The target was the TY-Chap central domain-containing protein from Arachnia.

Target sequence: MKPDPAALFKVQNLLLKIDSNLQKADENTFTLRYGSARAFIWVNTEDDASFVTIEIPVLRDLRLTPDLLKFVAFDNSYALGHLYLEDLNGSLVMEFRHTLMVKNLTAETLTWAAIGMLKSADSDGPALKKRFGGQLSHEG

Starting minibinder, 69 residues: SEEKERIYEEAKAMIRELMKKKGSKELEEEALRRAKQIYNFAINNPEITPFFTYYLLMKLIYAYANNYL

Co-folded model of the target and the binder:
Amino acid sequence: MKPDPAALFKVQNLLLKIDSNLQKADENTFTLRYGSARAFIWVNTEDDASFVTIEIPVLRDLRLTPDLLKFVAFDNSYALGHLYLEDLNGSLVMEFRHTLMVKNLTAETLTWAAIGMLKSADSDGPALKKRFGGQLSHEG
Amino acid sequence: SEEKERIYEEAKAMIRELMKKKGSKELEEEALRRAKQIYNFAINNPEITPFFTYYLLMKLIYAYANNYL
């Protein structure tokens, strides 16, 4: 289903204030980079409310272990966004994810969320790999 | 780019199979159009690795599978 064009336009304009060279992966998906981390940002509309979701893959090809599960369930303490595990057709991926409503979204709020999450991913990726294995998502 | 192309062909096959199950030619055409946009973005941007290409395509497919549309 197609996102509300007004919401999509608003999000695009707010992101352009963060990155004047903003790139689109498709008509409804934007991307931003900070250091080694890359965010994919998309808009969804449901029941007359629009949402923007920020997703930053960190690790791929993970094994599902008790330590990993306990970490994600109990020790996942980030100021903005949470780490999620996702099974993408048999490939276990760890990613940061956060969703905001578009209605009251401002450039300040979107910038703090997107850049803050990107900084965390860039900073913490190597340590997460050392602890849980897999491969950093930007390396292949 | 050979790996990106292989990923793209696999994603198209998955979309066709999903939409055969749903019985929707309109959704199939839309999903294939978006998949092509992602592929074109990936082949024109070396920083978008084969994994990021796969990631974007799988997230697209899962959105349709879960009726986020």

Every structure and outcome here reflects a computed view of the interface, and none was measured at the bench.

Candidate 1 made the changes E47D and L60M to the starting design, the first incumbent. The binder's loop residue Glu47 had formed salt bridges with target Arg33 and Arg38, while Leu60 in helix 3 had grazed target Asp26. Our model suggested that the pair enhanced recognition of the target, and both were carried forward. Asp47 kept the bridges and Met60 made no lasting contact. Elsewhere, binder Gln37 gained packing against target Glu27, and binder Tyr64 against target Met1. The benefit may have been indirect, since contacts at the changed positions did not explain it.

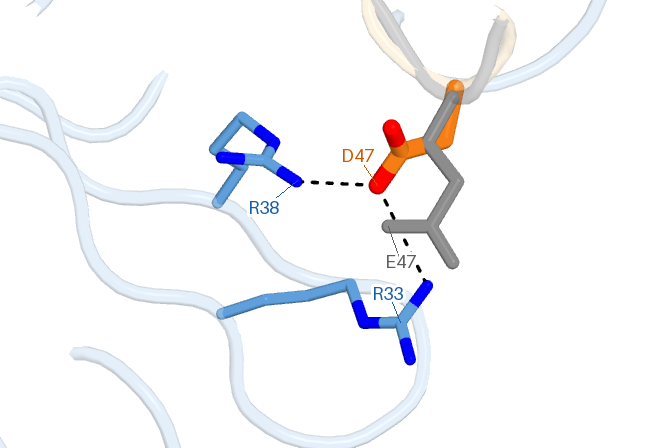
E47D beside target Arg33 and Arg38, with the old side chain in gray, the new one in orange and target residues in blue. Here and below, any dashes link polar atoms that lie close in one sampled model; some don't hold up in repeat predictions, and the text doesn't count them.

Candidate 2 introduced Y62K and L69M. Tyr62 in helix 3 had rested on target Leu88 and hydrogen-bonded to the Asn89 backbone, and the binder's terminal Leu69 had lain against target Met1. Predicted affinity annotation: an improvement over the incumbent, so both changes stayed. Lys62 packed and formed a salt bridge with target Glu86 and hydrogen-bonded to the Asp87 backbone, whereas Met69 only brushed target Glu46. A positive charge plausibly suited this acidic stretch, although the two changes were not separated.

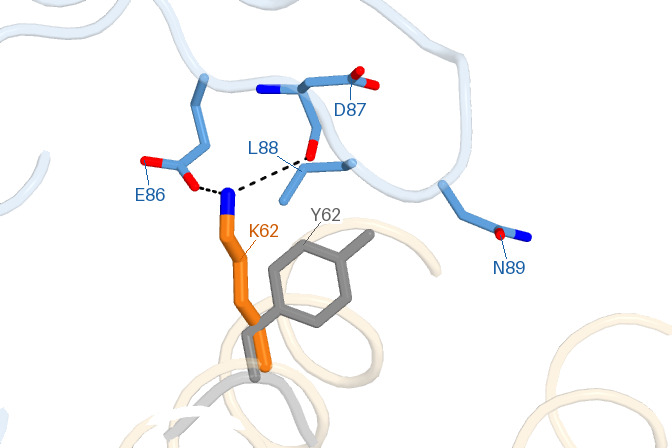
Y62K with target Glu86, Asp87, Leu88 and Asn89.

Candidate 3 placed P50Y and F51Q at the start of helix 3. Pro50 had skimmed target Gly140, and Phe51 had packed against target Arg60, Val93 and Ser137. After these changes, the binder was predicted to hold the target more loosely than the incumbent did. Tyr50 found no stable partner, and Gln51 lay against target Arg60 and Gly140 but left Val93 and Ser137. Losing the ring's nonpolar cover over that valine was one likely cost.

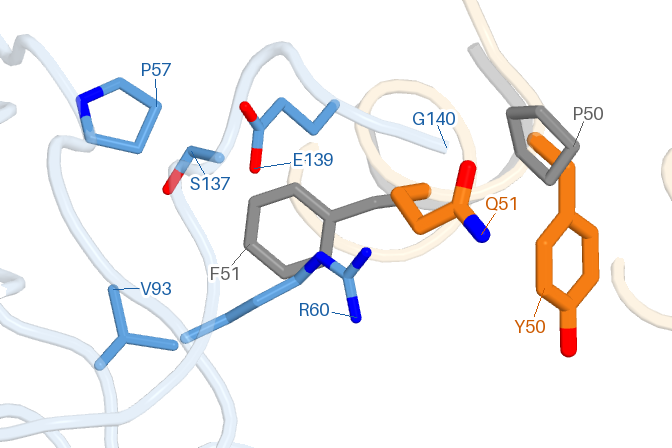
F51Q and P50Y with target Pro57, Arg60, Val93, Ser137 and Gly140.

Candidate 4 combined M60L and N67K in helix 3, where Met60 had lightly touched target Asp26 and Asn67 had grazed target Glu46. The binder with these changes matched the incumbent in predicted binding and was not adopted. The new side chains kept the same marginal contacts, while binder Lys59 added packing against target Glu55 and Glu86. Both changed positions seemed peripheral in this pose.

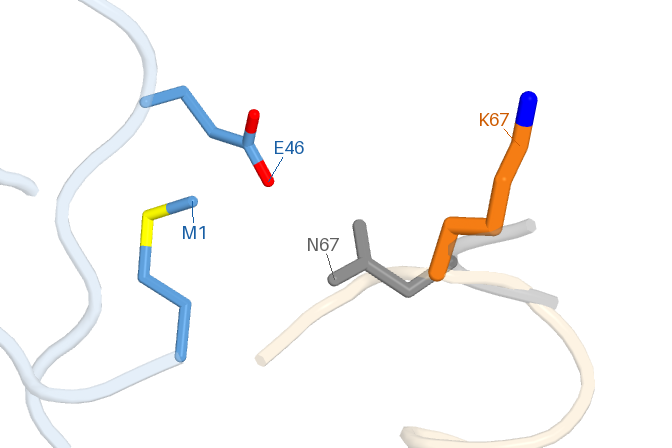
N67K with target Met1 and Glu46.

Candidate 5 carried I48T and K59T. Loop residue Ile48 had leaned on target Arg38. Lys59 in helix 3 had formed salt bridges with target Glu55, Glu86 and Glu95 and packed against Leu88, close to the like-charged Arg97. Our model suggested that the pair severely hindered recognition of the target. No reliable pose emerged, so new contacts could not be read. A short, neutral threonine probably could not satisfy the glutamate cluster, though I48T may have contributed.

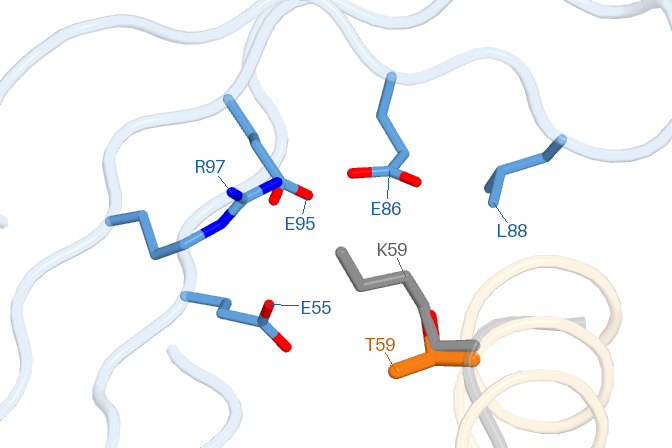
K59T, laid onto the incumbent's pose, with target Glu55, Glu86, Leu88, Glu95 and Arg97.

Candidate 6 paired R33Y with F52G. The binder's Arg33, in helix 2, had formed a salt bridge with target Glu27, and Phe52 in helix 3 had nestled among target Arg38, Phe40, Pro57, Ser137 and His138. Predicted affinity annotation: a decline from the incumbent. Tyr33 hardly reached the glutamate, and Gly52 had no persistent contact. Glycine presumably left the ring's pocket empty and may have loosened the helix, in addition to any cost of the lost bridge.

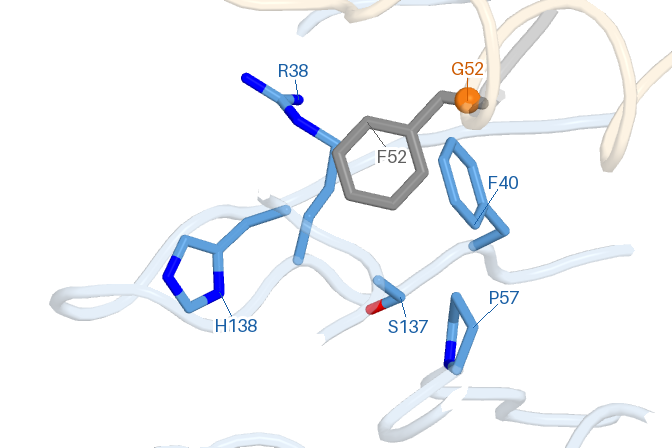
F52G with target Arg38, Phe40, Pro57, Ser137 and His138.

Candidate 7 comprised L27F, I38L, K62H and Y68F. Binder Leu27 and Tyr68 had grazed target Met1. Ile38 in helix 2 had shared a backbone hydrogen bond with target Ala25 and packed against Asp26, and Lys62 had engaged target Glu86 and Asp87. After these changes, the binder was expected to hold on far more loosely than the incumbent. It could not be placed with confidence. The weaker charge at position 62 or altered branching at 38 might have mattered, but neither was isolated.

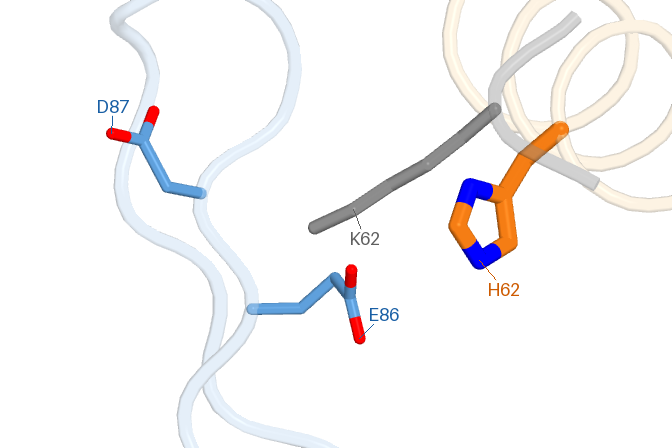
K62H, laid onto the incumbent's pose, with target Glu86 and Asp87.

Candidate 8 introduced R34H and N45F. Arg34 in helix 2 had lain along target Asp26, Glu27 and Asn28, forming a salt bridge with the aspartate, and loop residue Asn45 had hydrogen-bonded to target Gln23. The binder with this pair greatly underperformed the incumbent in the prediction. His34 hydrogen-bonded to target Asp26 and Glu27 without a salt bridge, and Phe45 offered target Gln23 only packing. Binder Ile38 also lost its backbone bond to target Ala25, suggesting that helix 2 was less well anchored.

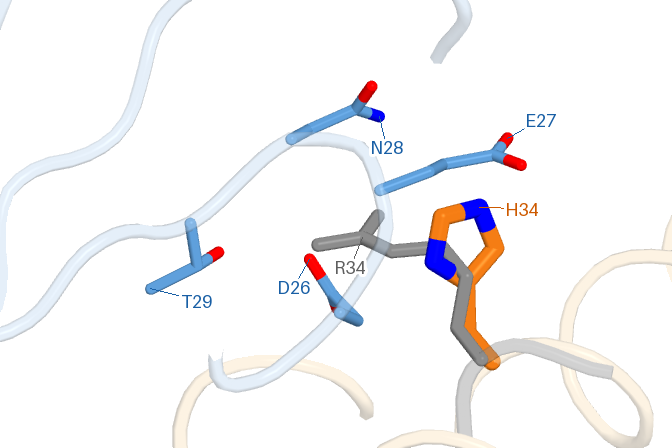
R34H with target Asp26, Glu27, Asn28 and Thr29.

Candidate 9 combined F51Q and K59W. Phe51 had covered target Arg60, Val93 and Ser137, and Lys59 had paired with the target's glutamate cluster. Our model suggested that these changes strongly hindered recognition, and it gave no trustworthy pose. F51Q had accompanied a smaller decline in candidate 3, which hinted that a bulky, uncharged tryptophan among the glutamates added to the damage.

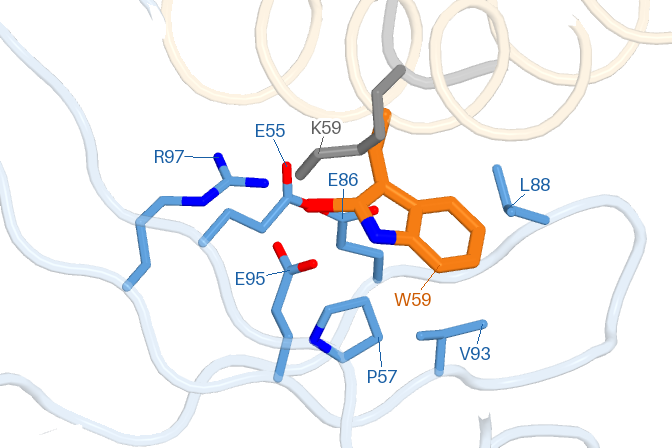
K59W with target Glu55, Glu86, Leu88, Glu95 and Arg97.

Candidate 10 carried F41R, I48V, K62Y and M69I. Phe41 in helix 2 had packed against target Gln23, Lys24, Ala25 and Thr31. Ile48 had touched target Arg38, Lys62 had held target Glu86 and Asp87, and Met69 had brushed target Glu46. Predicted affinity annotation: a steep decline from the incumbent. Arg41 kept only target Lys24 and Ala25, Val48 and Tyr62 made no lasting contact, and Ile69 reached target Met1. Binder Ile38 again lost its backbone bond, so several losses probably accumulated.

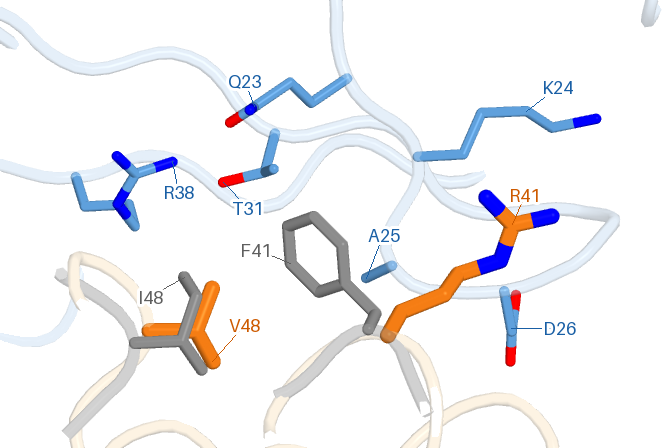
F41R and I48V with target Gln23, Lys24, Ala25, Thr31 and Arg38.

Candidate 11 comprised E5R, T49S, Y54K and N67K. Glu5 in helix 1 had lacked a regular target partner, and loop residue Thr49 had skimmed target Ser137, His138 and Gly140. Tyr54 in helix 3 had hydrogen-bonded to the target's Leu88 backbone, and Asn67 had grazed target Glu46. After these changes, the modelled binder held on about as tightly as the incumbent, which stayed. Arg5 remained unengaged, and Ser49 and Lys54 made only glancing contacts. Lys67 packed against target Met1 and formed a salt bridge with Glu46. Either the lost hydrogen bond mattered little or such gains offset it.

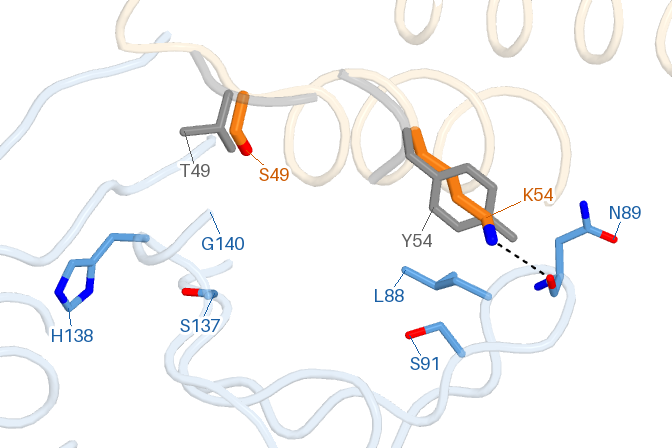
Y54K and T49S with target Leu88, Asn89, Ser91, Ser137, His138 and Gly140.

Candidate 12 introduced Q37Y, F41N, D47K and L56S. Gln37 in helix 2 had packed against target Asp26 and Glu27, hydrogen-bonding to the latter, and Phe41 had covered the patch around target Ala25. Asp47 had paired with target Arg33 and Arg38, and Leu56 in helix 3 had rested on target Ala25 and Phe40. The binder with these changes was predicted to underperform the incumbent. Tyr37 kept the packing without the hydrogen bonds, Asn41 only bonded to the target's Lys24 backbone, and Ser56 scarcely reached the leucine's partners. Lys47 sat near target Arg33. Reduced nonpolar packing and charge repulsion were both plausible costs.

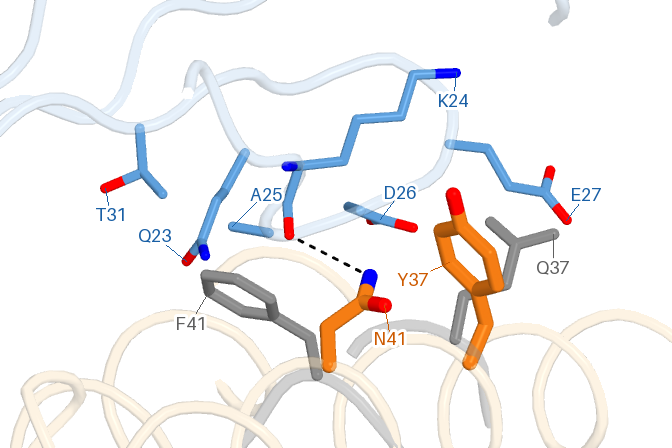
F41N and Q37Y with target Gln23, Lys24, Ala25, Asp26, Glu27 and Thr31.

Candidate 13 combined L27P, R33M, R34K and Y55Q. Binder Leu27 had grazed target Met1, and binder Arg33 and Arg34 had formed salt bridges with target Glu27 and Asp26, respectively. Tyr55 in helix 3 had packed among target Phe40, Pro57, Leu88 and Glu95, hydrogen-bonding to that glutamate. Our model suggested that the set greatly hindered recognition, and it left the pose unresolved. Proline could have disrupted helix 2, and glutamine lacked the tyrosine's broad ring, but the blame could not be apportioned.

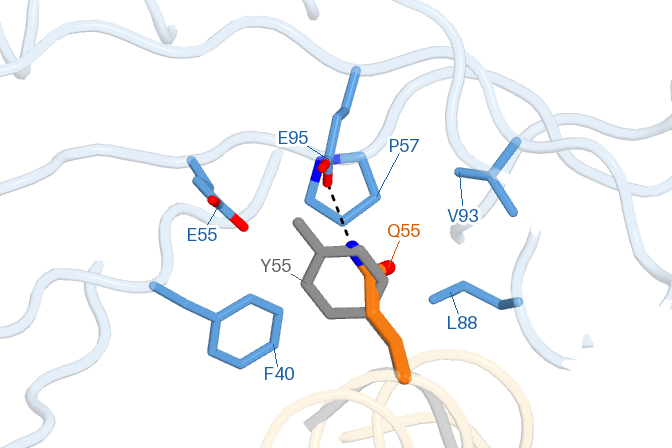
Y55Q with target Phe40, Pro57, Leu88 and Glu95.

Candidate 14 paired T49Q with Y55K. Thr49 had lightly touched the target's C-terminal loop, and Tyr55 had sat among target Phe40, Pro57, Leu88 and Glu95. Predicted affinity annotation: a large decline from the incumbent. Gln49 packed against target His138. Lys55 formed salt bridges with target Glu55, Glu86 and Glu95 but lost contact with Phe40, and binder Arg34 also shed some packing. The new bridges apparently could not replace the ring, perhaps because binder Lys59 already served those glutamates.

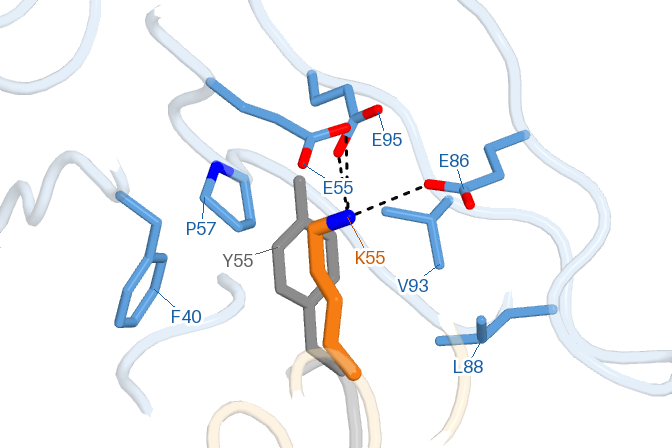
Y55K with target Phe40, Glu55, Pro57, Glu86, Leu88 and Glu95.

Candidate 15 carried F52T and Y55N. Both rings had contacted target Phe40 and Pro57, with Phe52 extending toward target His138 and Tyr55 toward target Glu95. After these changes, the binder was predicted to hold on more loosely than the incumbent. Thr52 retained only target Phe40, and Asn55 only target Leu88, while binder Phe41 shifted its packing to target Arg38 and Phe40. The smaller side chains probably left this nonpolar surface underfilled.

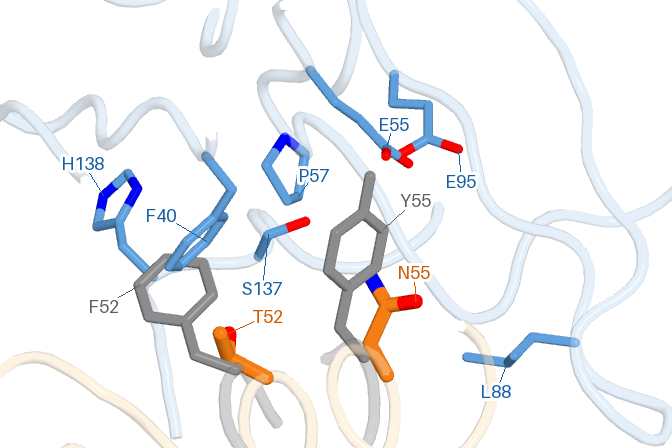
Y55N and F52T with target Phe40, Pro57, Leu88, Glu95, Ser137 and His138.

Candidate 16 comprised F41L, Y54D, Y55F and M58E. Phe41 had covered the patch around target Ala25. Tyr54, Tyr55 and Met58, all in helix 3, had contacted target Leu88, and Tyr55 had also hydrogen-bonded to target Glu95. The binder with this set fell far short of the incumbent in predicted binding. No dependable pose was obtained. Phenylalanine lacked the hydroxyl for that bond, and the added carboxylates may have been repelled by the acidic surface nearby.

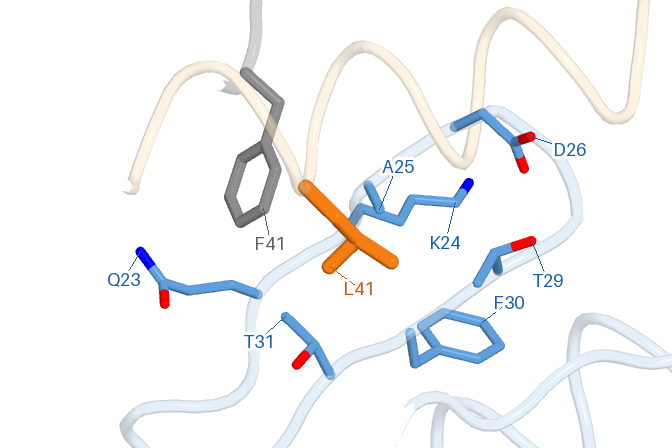
F41L, laid onto the incumbent's pose, with target Gln23, Lys24, Ala25 and Thr31.

Candidate 17 introduced F51D and M58F. Phe51 had packed against target Arg60, Val93 and Ser137, and Met58 against target Leu88. Our model suggested that the pair hindered recognition of the target. Asp51 gained a salt bridge with target Arg60 and a backbone hydrogen bond with Gly140 but left Val93 and Ser137. Phe58 lay against target Asn89 instead of Leu88. As in candidate 14, new charge pairing seemed not to repay lost hydrophobic packing.

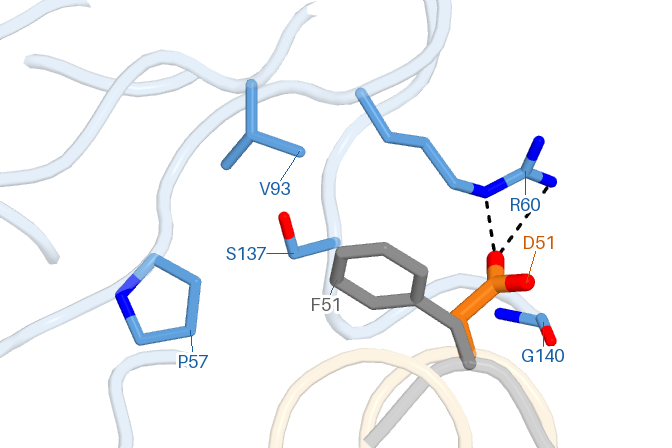
F51D with target Pro57, Arg60, Val93, Ser137 and Gly140.

Candidate 18 placed F52W, L56A, K59Y and K62R along helix 3. Phe52 and Leu56 had both rested on target Phe40, Lys59 had engaged the target's glutamate cluster, and Lys62 had held target Glu86 and Asp87. Predicted affinity annotation: a sharp decline from the incumbent. The binder's placement was too uncertain to assign contacts. This echoed the other replacements of Lys59, though crowding at position 52 or a cavity at 56 could also have contributed.

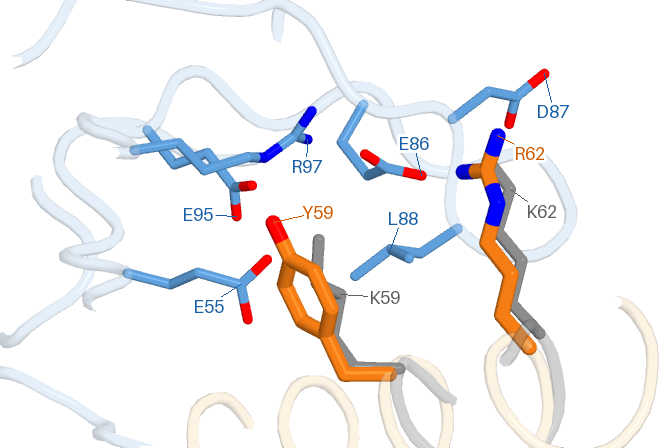
K59Y and K62R, laid onto the incumbent's pose, with target Glu55, Glu86, Asp87 and Glu95.

Candidate 19 combined K22I, D47E, T49H and N67K. Lys22 in helix 1 had made no lasting target contact, and Asp47 had paired with target Arg33 and Arg38. Thr49 had skimmed target Ser137, His138 and Gly140, and Asn67 had grazed target Glu46. The binder with these changes was predicted to outbind the incumbent, and all four were kept. His49 packed against target His138 and Glu139 and hydrogen-bonded to the latter's backbone. Lys67 packed against target Met1 and formed a salt bridge with Glu46, while Ile22 and Glu47 had no stable target partner. Since N67K had appeared in two ties, His49's closer fit was a plausible source of the gain, though it was never tested alone.

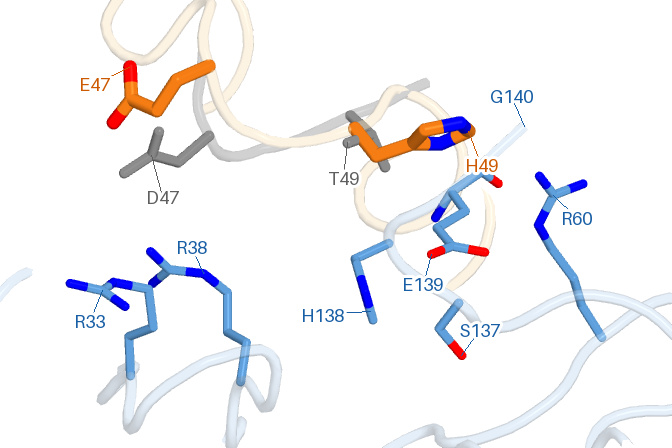
T49H and D47E with target Arg33, Arg38, Ser137, His138, Glu139 and Gly140.

Candidate 19 was the best design overall, ranking far above the start in predicted binding, with a confidently modelled interface. It differed from the start by K22I, T49H, L60M, Y62K, N67K and L69M, position 47 having returned to glutamate.

Final sequence: SEEKERIYEEAKAMIRELMKKIGSKELEEEALRRAKQIYNFAINNPEIHPFFTYYLLMKMIKAYANKYM

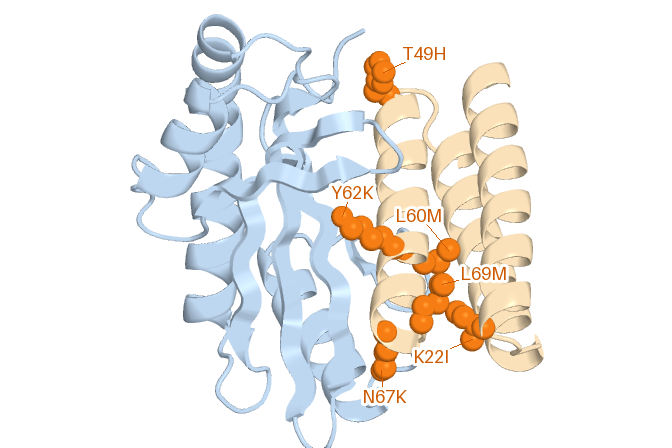
The whole final complex, with the target in pale blue, the binder in pale orange and side chains that differ from the start as orange spheres.

Against this target, the predictions favored a binder whose helix 3 set aromatic packing beside positive charge, although each preference was inferred from changes made in groups. Binder Phe51, Phe52 and Tyr55 covered the surface around target Phe40, Pro57, Leu88 and Val93, supported by the binder's nonpolar Leu56 and Met58, and the tyrosine added a hydrogen bond to target Glu95. Lys59 met target Glu55, Glu86 and Glu95, and every candidate lacking it fell steeply and had no reliable pose. Lys62 extended that charged contact at target Glu86.

On helix 2, the predictions favored an aromatic Phe41 over target Ala25, an intact backbone bond from Ile38, and the binder's Arg33, Arg34 and Gln37 as charged or polar partners for target Asp26 and Glu27. The edges were more permissive. Binder position 47 accepted either acid, 60 accepted leucine or methionine, and His49 and Lys67 reached the two ends of the target chain. The changes to avoid, by these predictions, were small or polar replacements for the rings at binder positions 41, 51, 52 and 55, an uncharged residue at 59, and salt bridges gained at the expense of central hydrophobic packing.